A nanobody against an Actinomycetes glutaredoxin

The starting design was a nanobody (VHH) that lay across a helix, a neighboring strand and a loop of its target, a glutaredoxin from Actinomycetes. Every structure and binding outcome described here was computed, and none was measured.

Target sequence: MNTSQSSEASLETGVRPSPSVTLLVTTGCQYCEDALAELSARADLGELELEVVFVESAYGRTLQTTHRPGMFPLVLLEGQRFSVGRLPRRKLDRTLARRAAR

Starting nanobody: QVQLQESGGGLVQPGGSLRLSCAASGFTLSRYQMYWVRQAPEKGLEWVSTITARRGRTYYKDSVKGRFTVSRDNAKNTLYLQMNSLKPEDAAQYYCARNSSSGYSFFYRGQGTQVTVSS

Predicted complex (target, then binder):
Amino acid sequence: MNTSQSSEASLETGVRPSPSVTLLVTTGCQYCEDALAELSARADLGELELEVVFVESAYGRTLQTTHRPGMFPLVLLEGQRFSVGRLPRRKLDRTLARRAAR
Amino acid sequence: QVQLQESGGGLVQPGGSLRLSCAASGFTLSRYQMYWVRQAPEKGLEWVSTITARRGRTYYKDSVKGRFTVSRDNAKNTLYLQMNSLKPEDAAQYYCARNSSSGYSFFYRGQGTQVTVSS
């Protein structure tokens, strides 16, 4: 049995957490498709980790009930409401830049 | 270049089963969040299921949860949708889809495969 080596998992080395972004969408939503494309591009560059959730799922309904967005898409950054509707790209850039500096 | 090819559709009786396949080329399937979507005549595109990139977490539209199972075979670079207990309302053209970093969310999808449910 080799238990001592598992306790030294290198989670604290080489890992810099990208901010988690949750995108709540529905089909037939142009702002949702625009946001998905932009956030997917940033996730591909490693700037954030993206999870896309459709409101038609149980988890999506929970997010809708919790945050009560007036329109789609809803964007959560680290679980907190970031935007609804058209993705504010300049705000996103500033927010990501502030996190990278910290 | 990214290509997706769906297959496995057909005619089935209510309560029957089908397994759809989506062969991917030009990218590593497991590195992307993948979707199944469907379109019935005179209706818009409807989301059905998602499998996430890293751990393969799955999400389903409520009306198919418990009946449909999305999965992937990384060795074959193929996505699957197992559809059990099929109902007439499940009849549609089914597509697999991938997010696109080039600005089109469902732009990379195949020609689809038809599922017909009738007695």

Residues are numbered sequentially along each chain, not by an antibody scheme. The binder's CDR2 faced an acidic stretch of strand, where Arg54 and Arg57 formed salt bridges with target Glu49 and Glu51, and Gln33 of CDR1 hydrogen-bonded to the backbone of target Val52. Binder Tyr35, Trp47 and Phe106 gathered around target Phe54, and binder Asp62 paired with target Arg61. CDR3 ran along the target helix from Leu36 to Asp44. Each trial mutated the best binder so far, called the baseline.

Trial 1 made Gln33Glu, changing the amide that bonded to the backbone of target Val52. Predicted affinity fell sharply, and no reliable pose emerged. Glutamate cannot donate a hydrogen bond as glutamine does, and its charge probably sat badly beside the acidic strand.

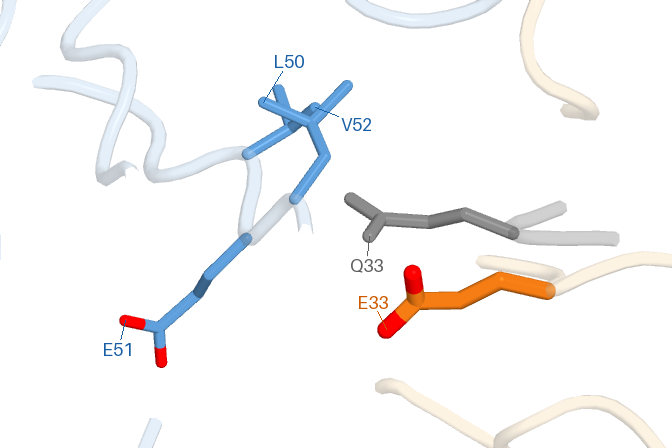
Gln33Glu beside target Leu50, Glu51 and Val52, with the old side chain in gray, the new one in orange and target residues in blue. Throughout, dashed lines are the polar contacts of just the one model drawn; some don't hold up in repeat predictions, and the text doesn't count them.

Trial 2, Asn99Asp/Ser101Thr, altered CDR3, where Asn99 rested on target Leu36 and Ser101 met target Ser40 and Ala41 while hydrogen-bonding to Asp44. The pair was computed to be unfavorable, and the binder could not be placed with confidence. Added negative charge near an acidic helix was a plausible cause, although the mutations were not separated.

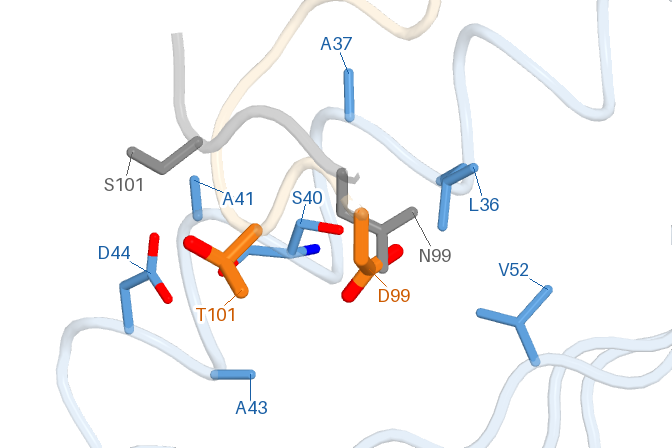
Asn99Asp/Ser101Thr laid onto the earlier pose, near target Leu36, Ser40, Ala41 and Asp44.

In trial 3, Thr28Ala/Ala53Gly changed residues of CDR1 and CDR2 that had no steady contact with the target. The variant was predicted to bind more tightly and became the baseline. Neither new residue engaged the target, but binder Ser105 gained hydrogen bonds to target Glu33. The effect was presumably indirect and could not be assigned to either mutation.

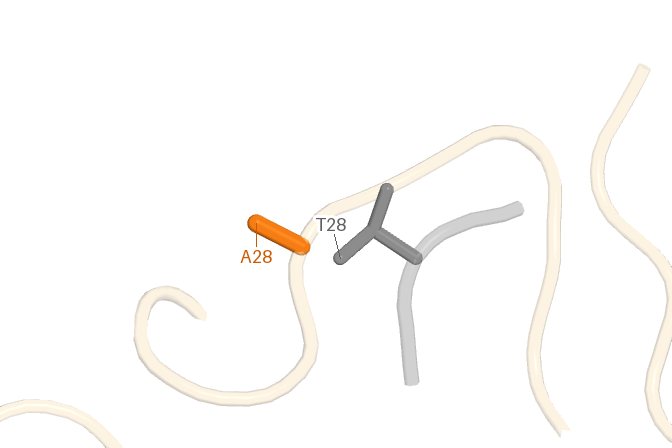
Thr28Ala, with no target residue near enough to be drawn.

Trial 4, Tyr32Thr, removed a CDR1 ring that only grazed target Asp44. Predicted affinity rose, and the mutation was kept. Thr32 made no steady contact, but binder Phe106 now reached target Val25, Cys32 and Glu33. Binder Ser105 lost its bonds to that glutamate, and binder Asp62 lost a backbone bond to target Glu56. The smaller residue may have let the binder resettle, trading polar contacts for better burial of Phe106.

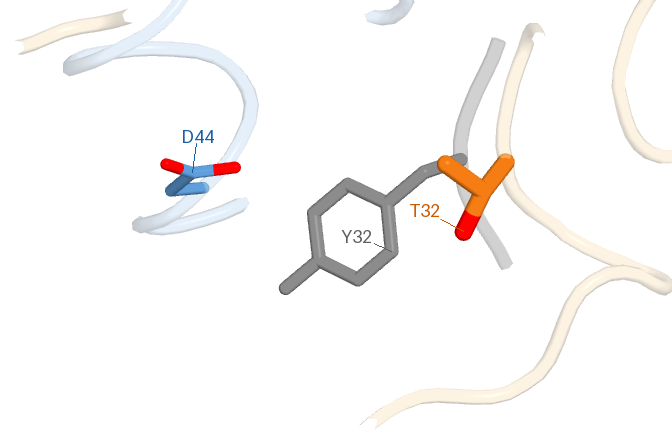
Tyr32Thr shown with target Asp44.

Trial 5 introduced Tyr59Lys in CDR2, where the binder's tyrosine hydrogen-bonded to target Glu51 and leaned against the target's own Tyr59. The result was far inferior by the score, with no dependable pose. Lysine might in principle have paired with the glutamate, so the loss suggested that charge could not stand in for the ring and its hydroxyl.

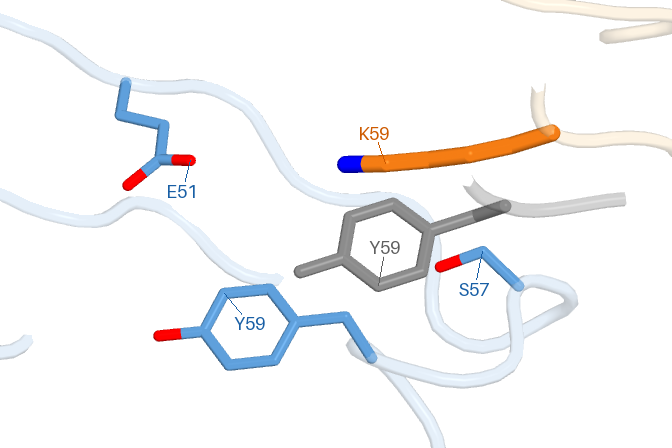
Binder mutation Tyr59Lys near target Glu51, Ser57 and Tyr59.

Trial 6 was Arg98Lys/Phe106Tyr. Arg98 had no steady target contact, whereas Phe106 nestled among target Val25, Cys32, Glu33, Leu36 and Phe54. Predicted affinity decreased. Lys98 stayed out of contact, and Tyr106 hydrogen-bonded to the backbone of target Thr26 and Cys29 but left target Phe54. Satisfying the hydroxyl may have drawn the ring from its better position, though Lys98 could also have contributed.

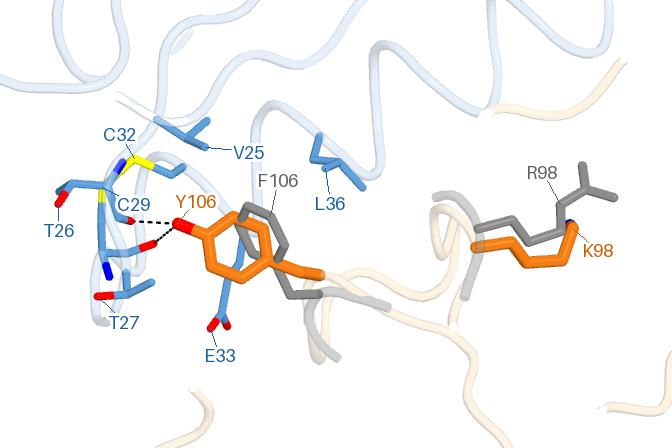
Arg98Lys/Phe106Tyr with target Val25, Thr26, Cys29, Cys32, Glu33 and Leu36.

Trial 7 tested Ser101Thr alone, at a serine that by now only brushed target Ala37 and Ser40. Predicted affinity was essentially unchanged, and the baseline stood. Threonine settled against target Ser40 without evident benefit. Its tolerance here pointed toward Asn99Asp as the trouble in trial 2, although the baseline had since changed.

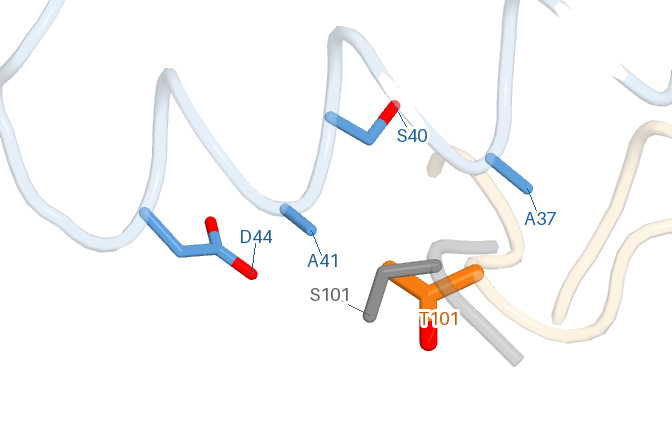
Ser101Thr beside target Ala37, Ser40, Ala41 and Asp44.

Trial 8, Tyr35Gln/Phe106Arg, replaced two rings that touched target Phe54, the second also lying against target Val25 and Leu36. The variant was predicted to bind much more weakly, and its placement was uncertain. Polar and charged side chains were probably poor partners for this largely nonpolar patch, but the share of each was unknown.

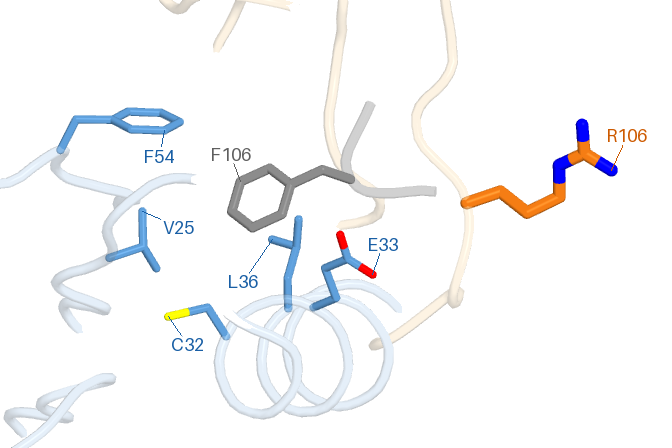
Phe106Arg laid onto the earlier pose, among target Val25, Cys32, Glu33, Leu36 and Phe54.

Trial 9 made Tyr59Leu/Gly103Phe. The binder's tyrosine engaged target Glu51 and Tyr59, while the CDR3 glycine skimmed target Ala37. This combination was computed to be strongly unfavorable and gave no convincing complex. Leucine could not supply the tyrosine's hydrogen bond, and a ring in place of glycine may have crowded the helix or distorted the loop.

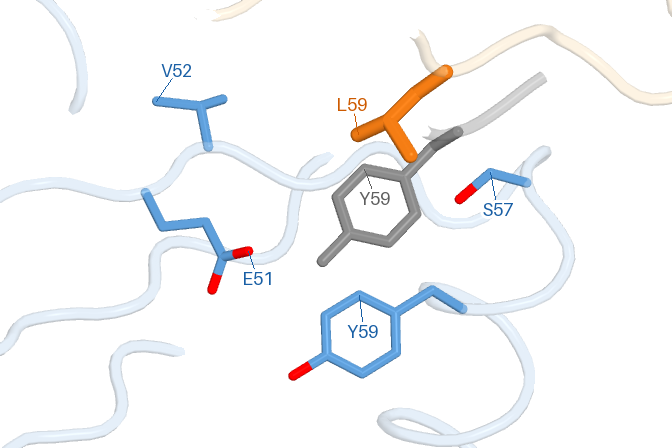
Binder mutation Tyr59Leu near target Glu51, Val52, Ser57 and Tyr59.

In trial 10, Gln33Glu/Arg54Lys changed the glutamine that held target Val52 and the arginine paired with target Glu49. Predicted affinity fell steeply, and no trustworthy pose was found. Gln33Glu alone had done similar damage, so little could be concluded about the lysine.

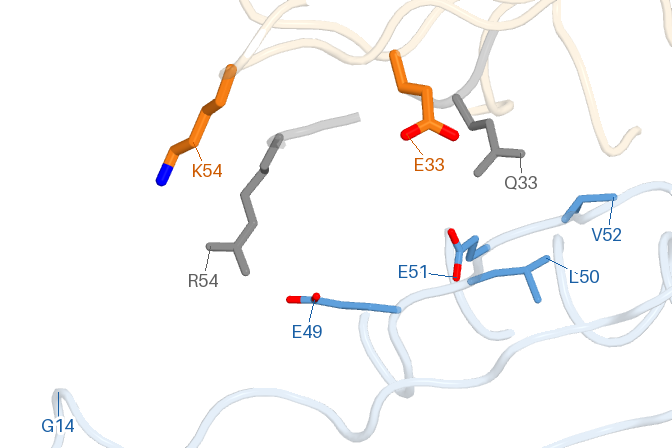
Gln33Glu/Arg54Lys along target Glu49, Leu50, Glu51 and Val52.

Trial 11, Ser101Tyr/Ser102Asp, replaced one serine in light contact with target Ala37 and Ser40 and another with no steady contact. Predicted affinity increased, and both mutations entered the baseline. Tyr101 lay over target Ser40, Ala41 and Asp44 and hydrogen-bonded to that aspartate, while Asp102 only grazed target Ala37. Binder Asn99 also gained a hydrogen bond to target Ser40. Broader coverage of the helix was the likely reason, though neither mutation was tested alone.

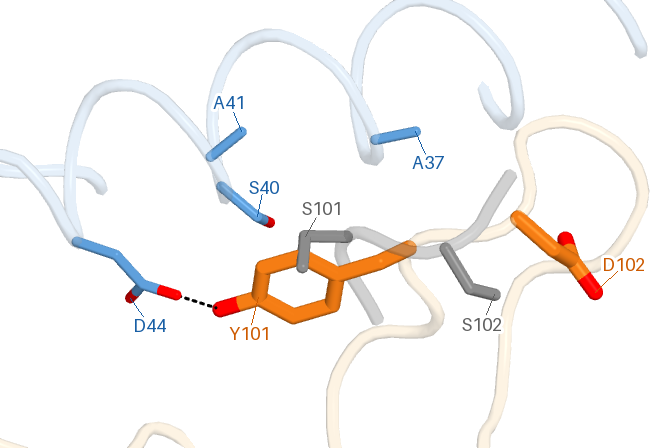
Ser101Tyr/Ser102Asp beside target Ala37, Ser40, Ala41 and Asp44.

Trial 12 was Thr52Asn/Tyr101Gln, affecting the threonine that rested on target Glu51 and the tyrosine spread across the target helix. By the score, the variant was far inferior. Asn52 hardly reached the glutamate, and Gln101 kept contact with target Ser40 and the hydrogen bond to Asp44 but no longer packed against Ala41 or Asp44. Packing thinned at both sites, and the surviving bond apparently could not compensate.

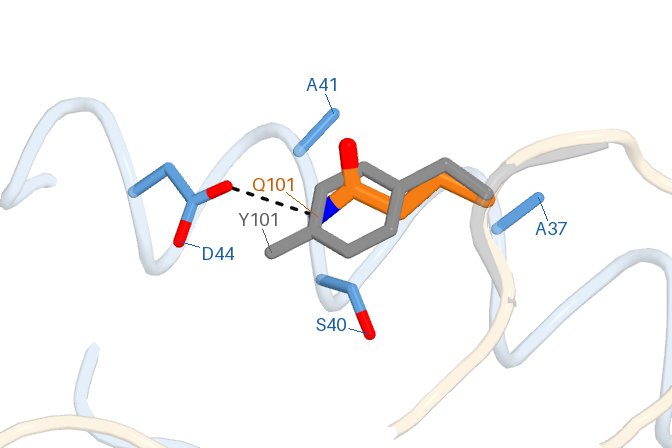
Tyr101Gln with target Ala37, Ser40, Ala41 and Asp44.

Trial 13 made the single mutation Phe106Ile, at a ring then surrounded by target Val25, Cys32, Glu33, Leu36, Val52 and Phe54. The variant was predicted to bind more weakly. Isoleucine retained only target Leu36 and Phe54, suggesting that a nonpolar side chain also needed the reach and flat shape of phenylalanine to fill this site.

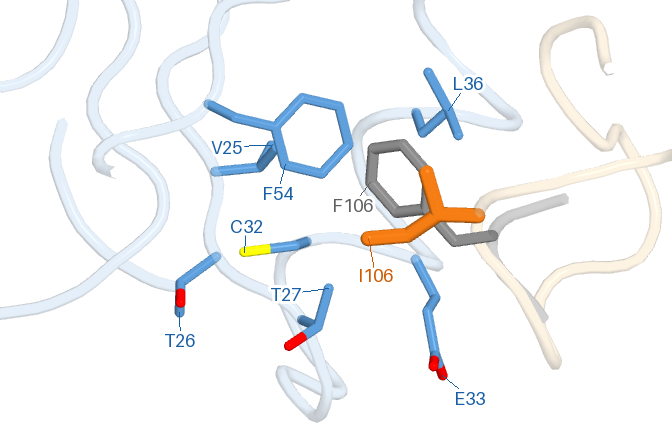
Phe106Ile among target Val25, Cys32, Glu33, Leu36 and Phe54.

Trial 14, Asn99Asp/Phe107Ile, changed an asparagine that touched target Leu36 and bonded to Ser40, together with a ring resting on target Phe54. Predicted affinity decreased greatly, leaving no reliable pose. As in trial 2, an acid at binder position 99 accompanied a loss, but removing the aromatic contact could equally have mattered.

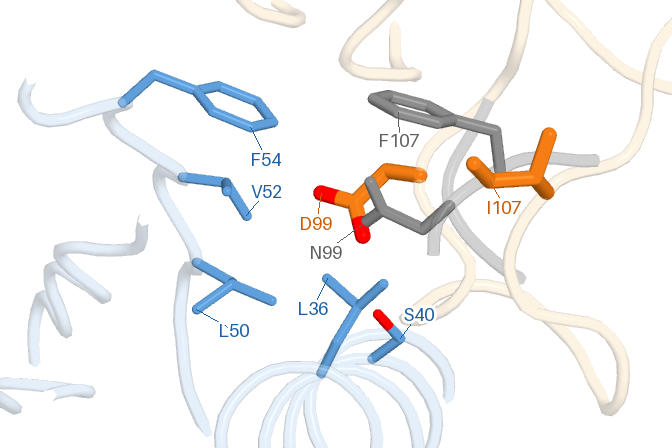
Asn99Asp/Phe107Ile laid onto the earlier pose, near target Leu36, Ser40, Val52 and Phe54.

Trial 15 tested Phe106Tyr by itself, adding a hydroxyl to the ring seated among target Val25, Leu36, Val52, Phe54 and their neighbors. The change was computed to be highly unfavorable. Tyr106 bonded to the backbone of target Thr26 and kept its other packing, but lost target Val52 and Phe54. This time the cost belonged to the tyrosine alone, supporting the idea that the new bond did not repay the displaced packing.

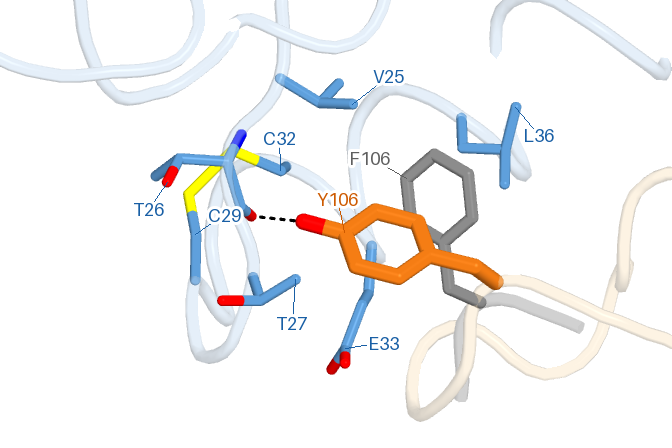
Phe106Tyr with target Val25, Thr26, Cys32, Glu33 and Leu36.

In trial 16, Thr52Arg/Tyr101Gln replaced the threonine against target Glu51 and the tyrosine over target Ser40, Ala41 and Asp44. Predicted affinity fell a long way, and the binder found no well-defined position. Tyr101Gln was shared with trial 12 and was therefore a suspect, but arginine may also have been too bulky for the threonine's place despite the nearby acid.

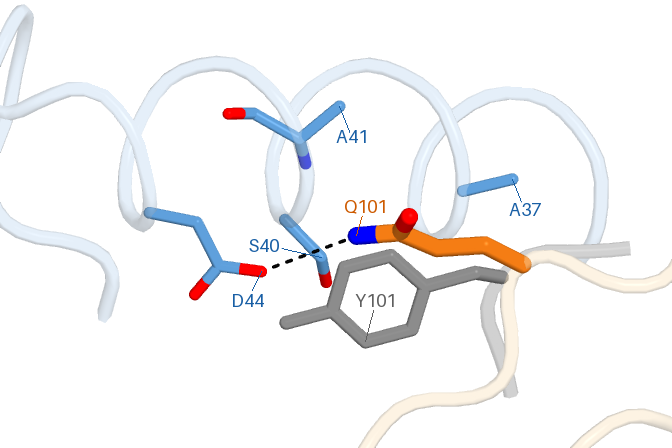
Tyr101Gln near target Ala37, Ser40, Ala41 and Asp44.

Trial 17 made Ser105Glu/Phe107Pro, where the serine lightly touched target Glu33 and the phenylalanine met target Phe54. The variant was predicted to bind far more weakly, and its pose was unresolved. Glutamate may have been repelled by the target's acid, while proline removed an aromatic ring and could have bent CDR3.

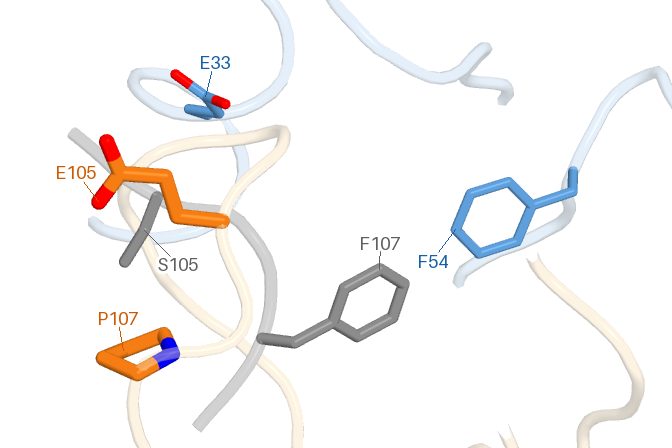
Ser105Glu/Phe107Pro laid onto the earlier pose, with target Glu33 and Phe54.

Trial 18, Gly103Arg, put a long cationic side chain where glycine had skimmed target Glu33, Asp34 and Ala37. It was markedly inferior by the score. Arg103 formed a salt bridge with target Asp34 but came close to target Arg89, and binder Arg54 lost its bridge to target Glu49. Repulsion or a shift in the binder's seating probably outweighed the new pairing.

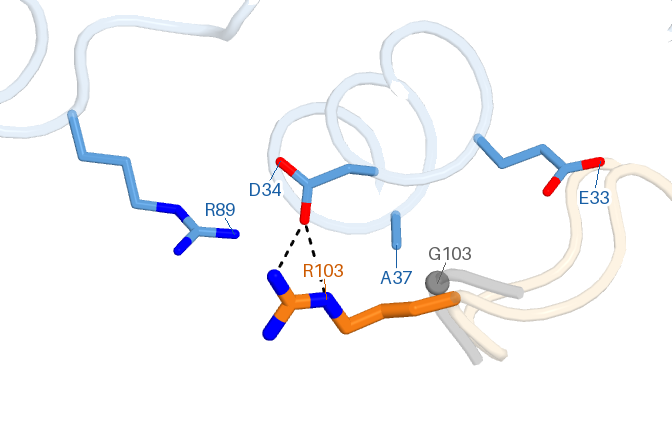
Gly103Arg near target Glu33, Asp34, Ala37 and Arg89.

Trial 19, Tyr59Leu/Tyr101Phe, changed the binder tyrosines that hydrogen-bonded to target Glu51 and Asp44, respectively. Predicted affinity decreased sharply. Those bonds disappeared, leaving Leu59 against target Val53 and Tyr59 and Phe101 against target Ser40 and Asp44, and binder Phe106 lost target Val52. Binder Gln33 and Arg57 gained packing on target Glu51 and Tyr59, respectively, and binder Arg98 paired with target Asp44. These gains apparently did not replace what the tyrosines supplied, although the loss could not be divided between the mutations.

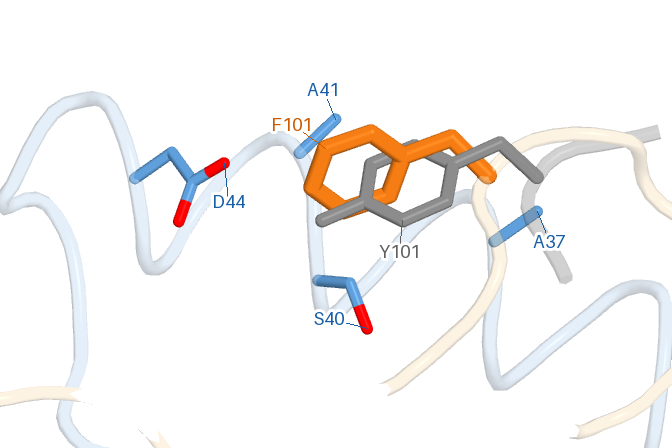
Tyr101Phe beside target Ala37, Ser40, Ala41 and Asp44.

The best design overall came from trial 11 and carried Thr28Ala/Tyr32Thr/Ala53Gly/Ser101Tyr/Ser102Asp. It was predicted to bind far more tightly than the start, and its interface was modelled with confidence.

Final nanobody: QVQLQESGGGLVQPGGSLRLSCAASGFALSRTQMYWVRQAPEKGLEWVSTITGRRGRTYYKDSVKGRFTVSRDNAKNTLYLQMNSLKPEDAAQYYCARNSYDGYSFFYRGQGTQVTVSS

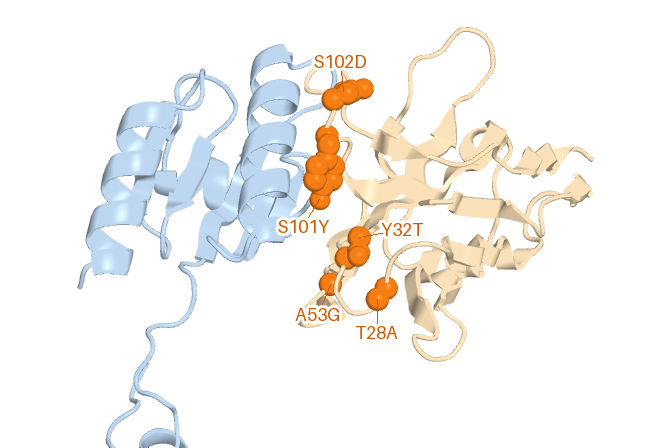
The whole final complex, with the target in pale blue, the binder in pale orange and side chains that differ from the start as orange spheres.

The predictions favored a binder that surrounded target Phe54 with aromatic rings, here Tyr35, Trp47, Phe106 and Phe107. Binder position 106 had the clearest preference: phenylalanine, which also reached target Val25, Leu36 and Val52, did better than either isoleucine or tyrosine. Along the acidic strand, the favored binder offered neutral Gln33 to the backbone of target Val52, compact Thr52 and hydrogen-bonding Tyr59 to target Glu51, and Arg54 and Arg57 to target Glu49 and Glu51, with Asp62 meeting target Arg61 farther along. On the helix, it placed Asn99 against target Leu36 and Ser40, and used Tyr101 both to cover the surface and to bond to target Asp44. Several of these preferences rested on paired mutations or on contacts alone.

The predictions argued against an acid at binder position 33 and, less certainly, at 99 and 105, against bulk in place of Gly103, and against giving up ring packing for a new hydrogen bond. They also favored smaller side chains at some positions outside the main contacts, most clearly Thr32, which may have helped the binder seat Phe106 more fully.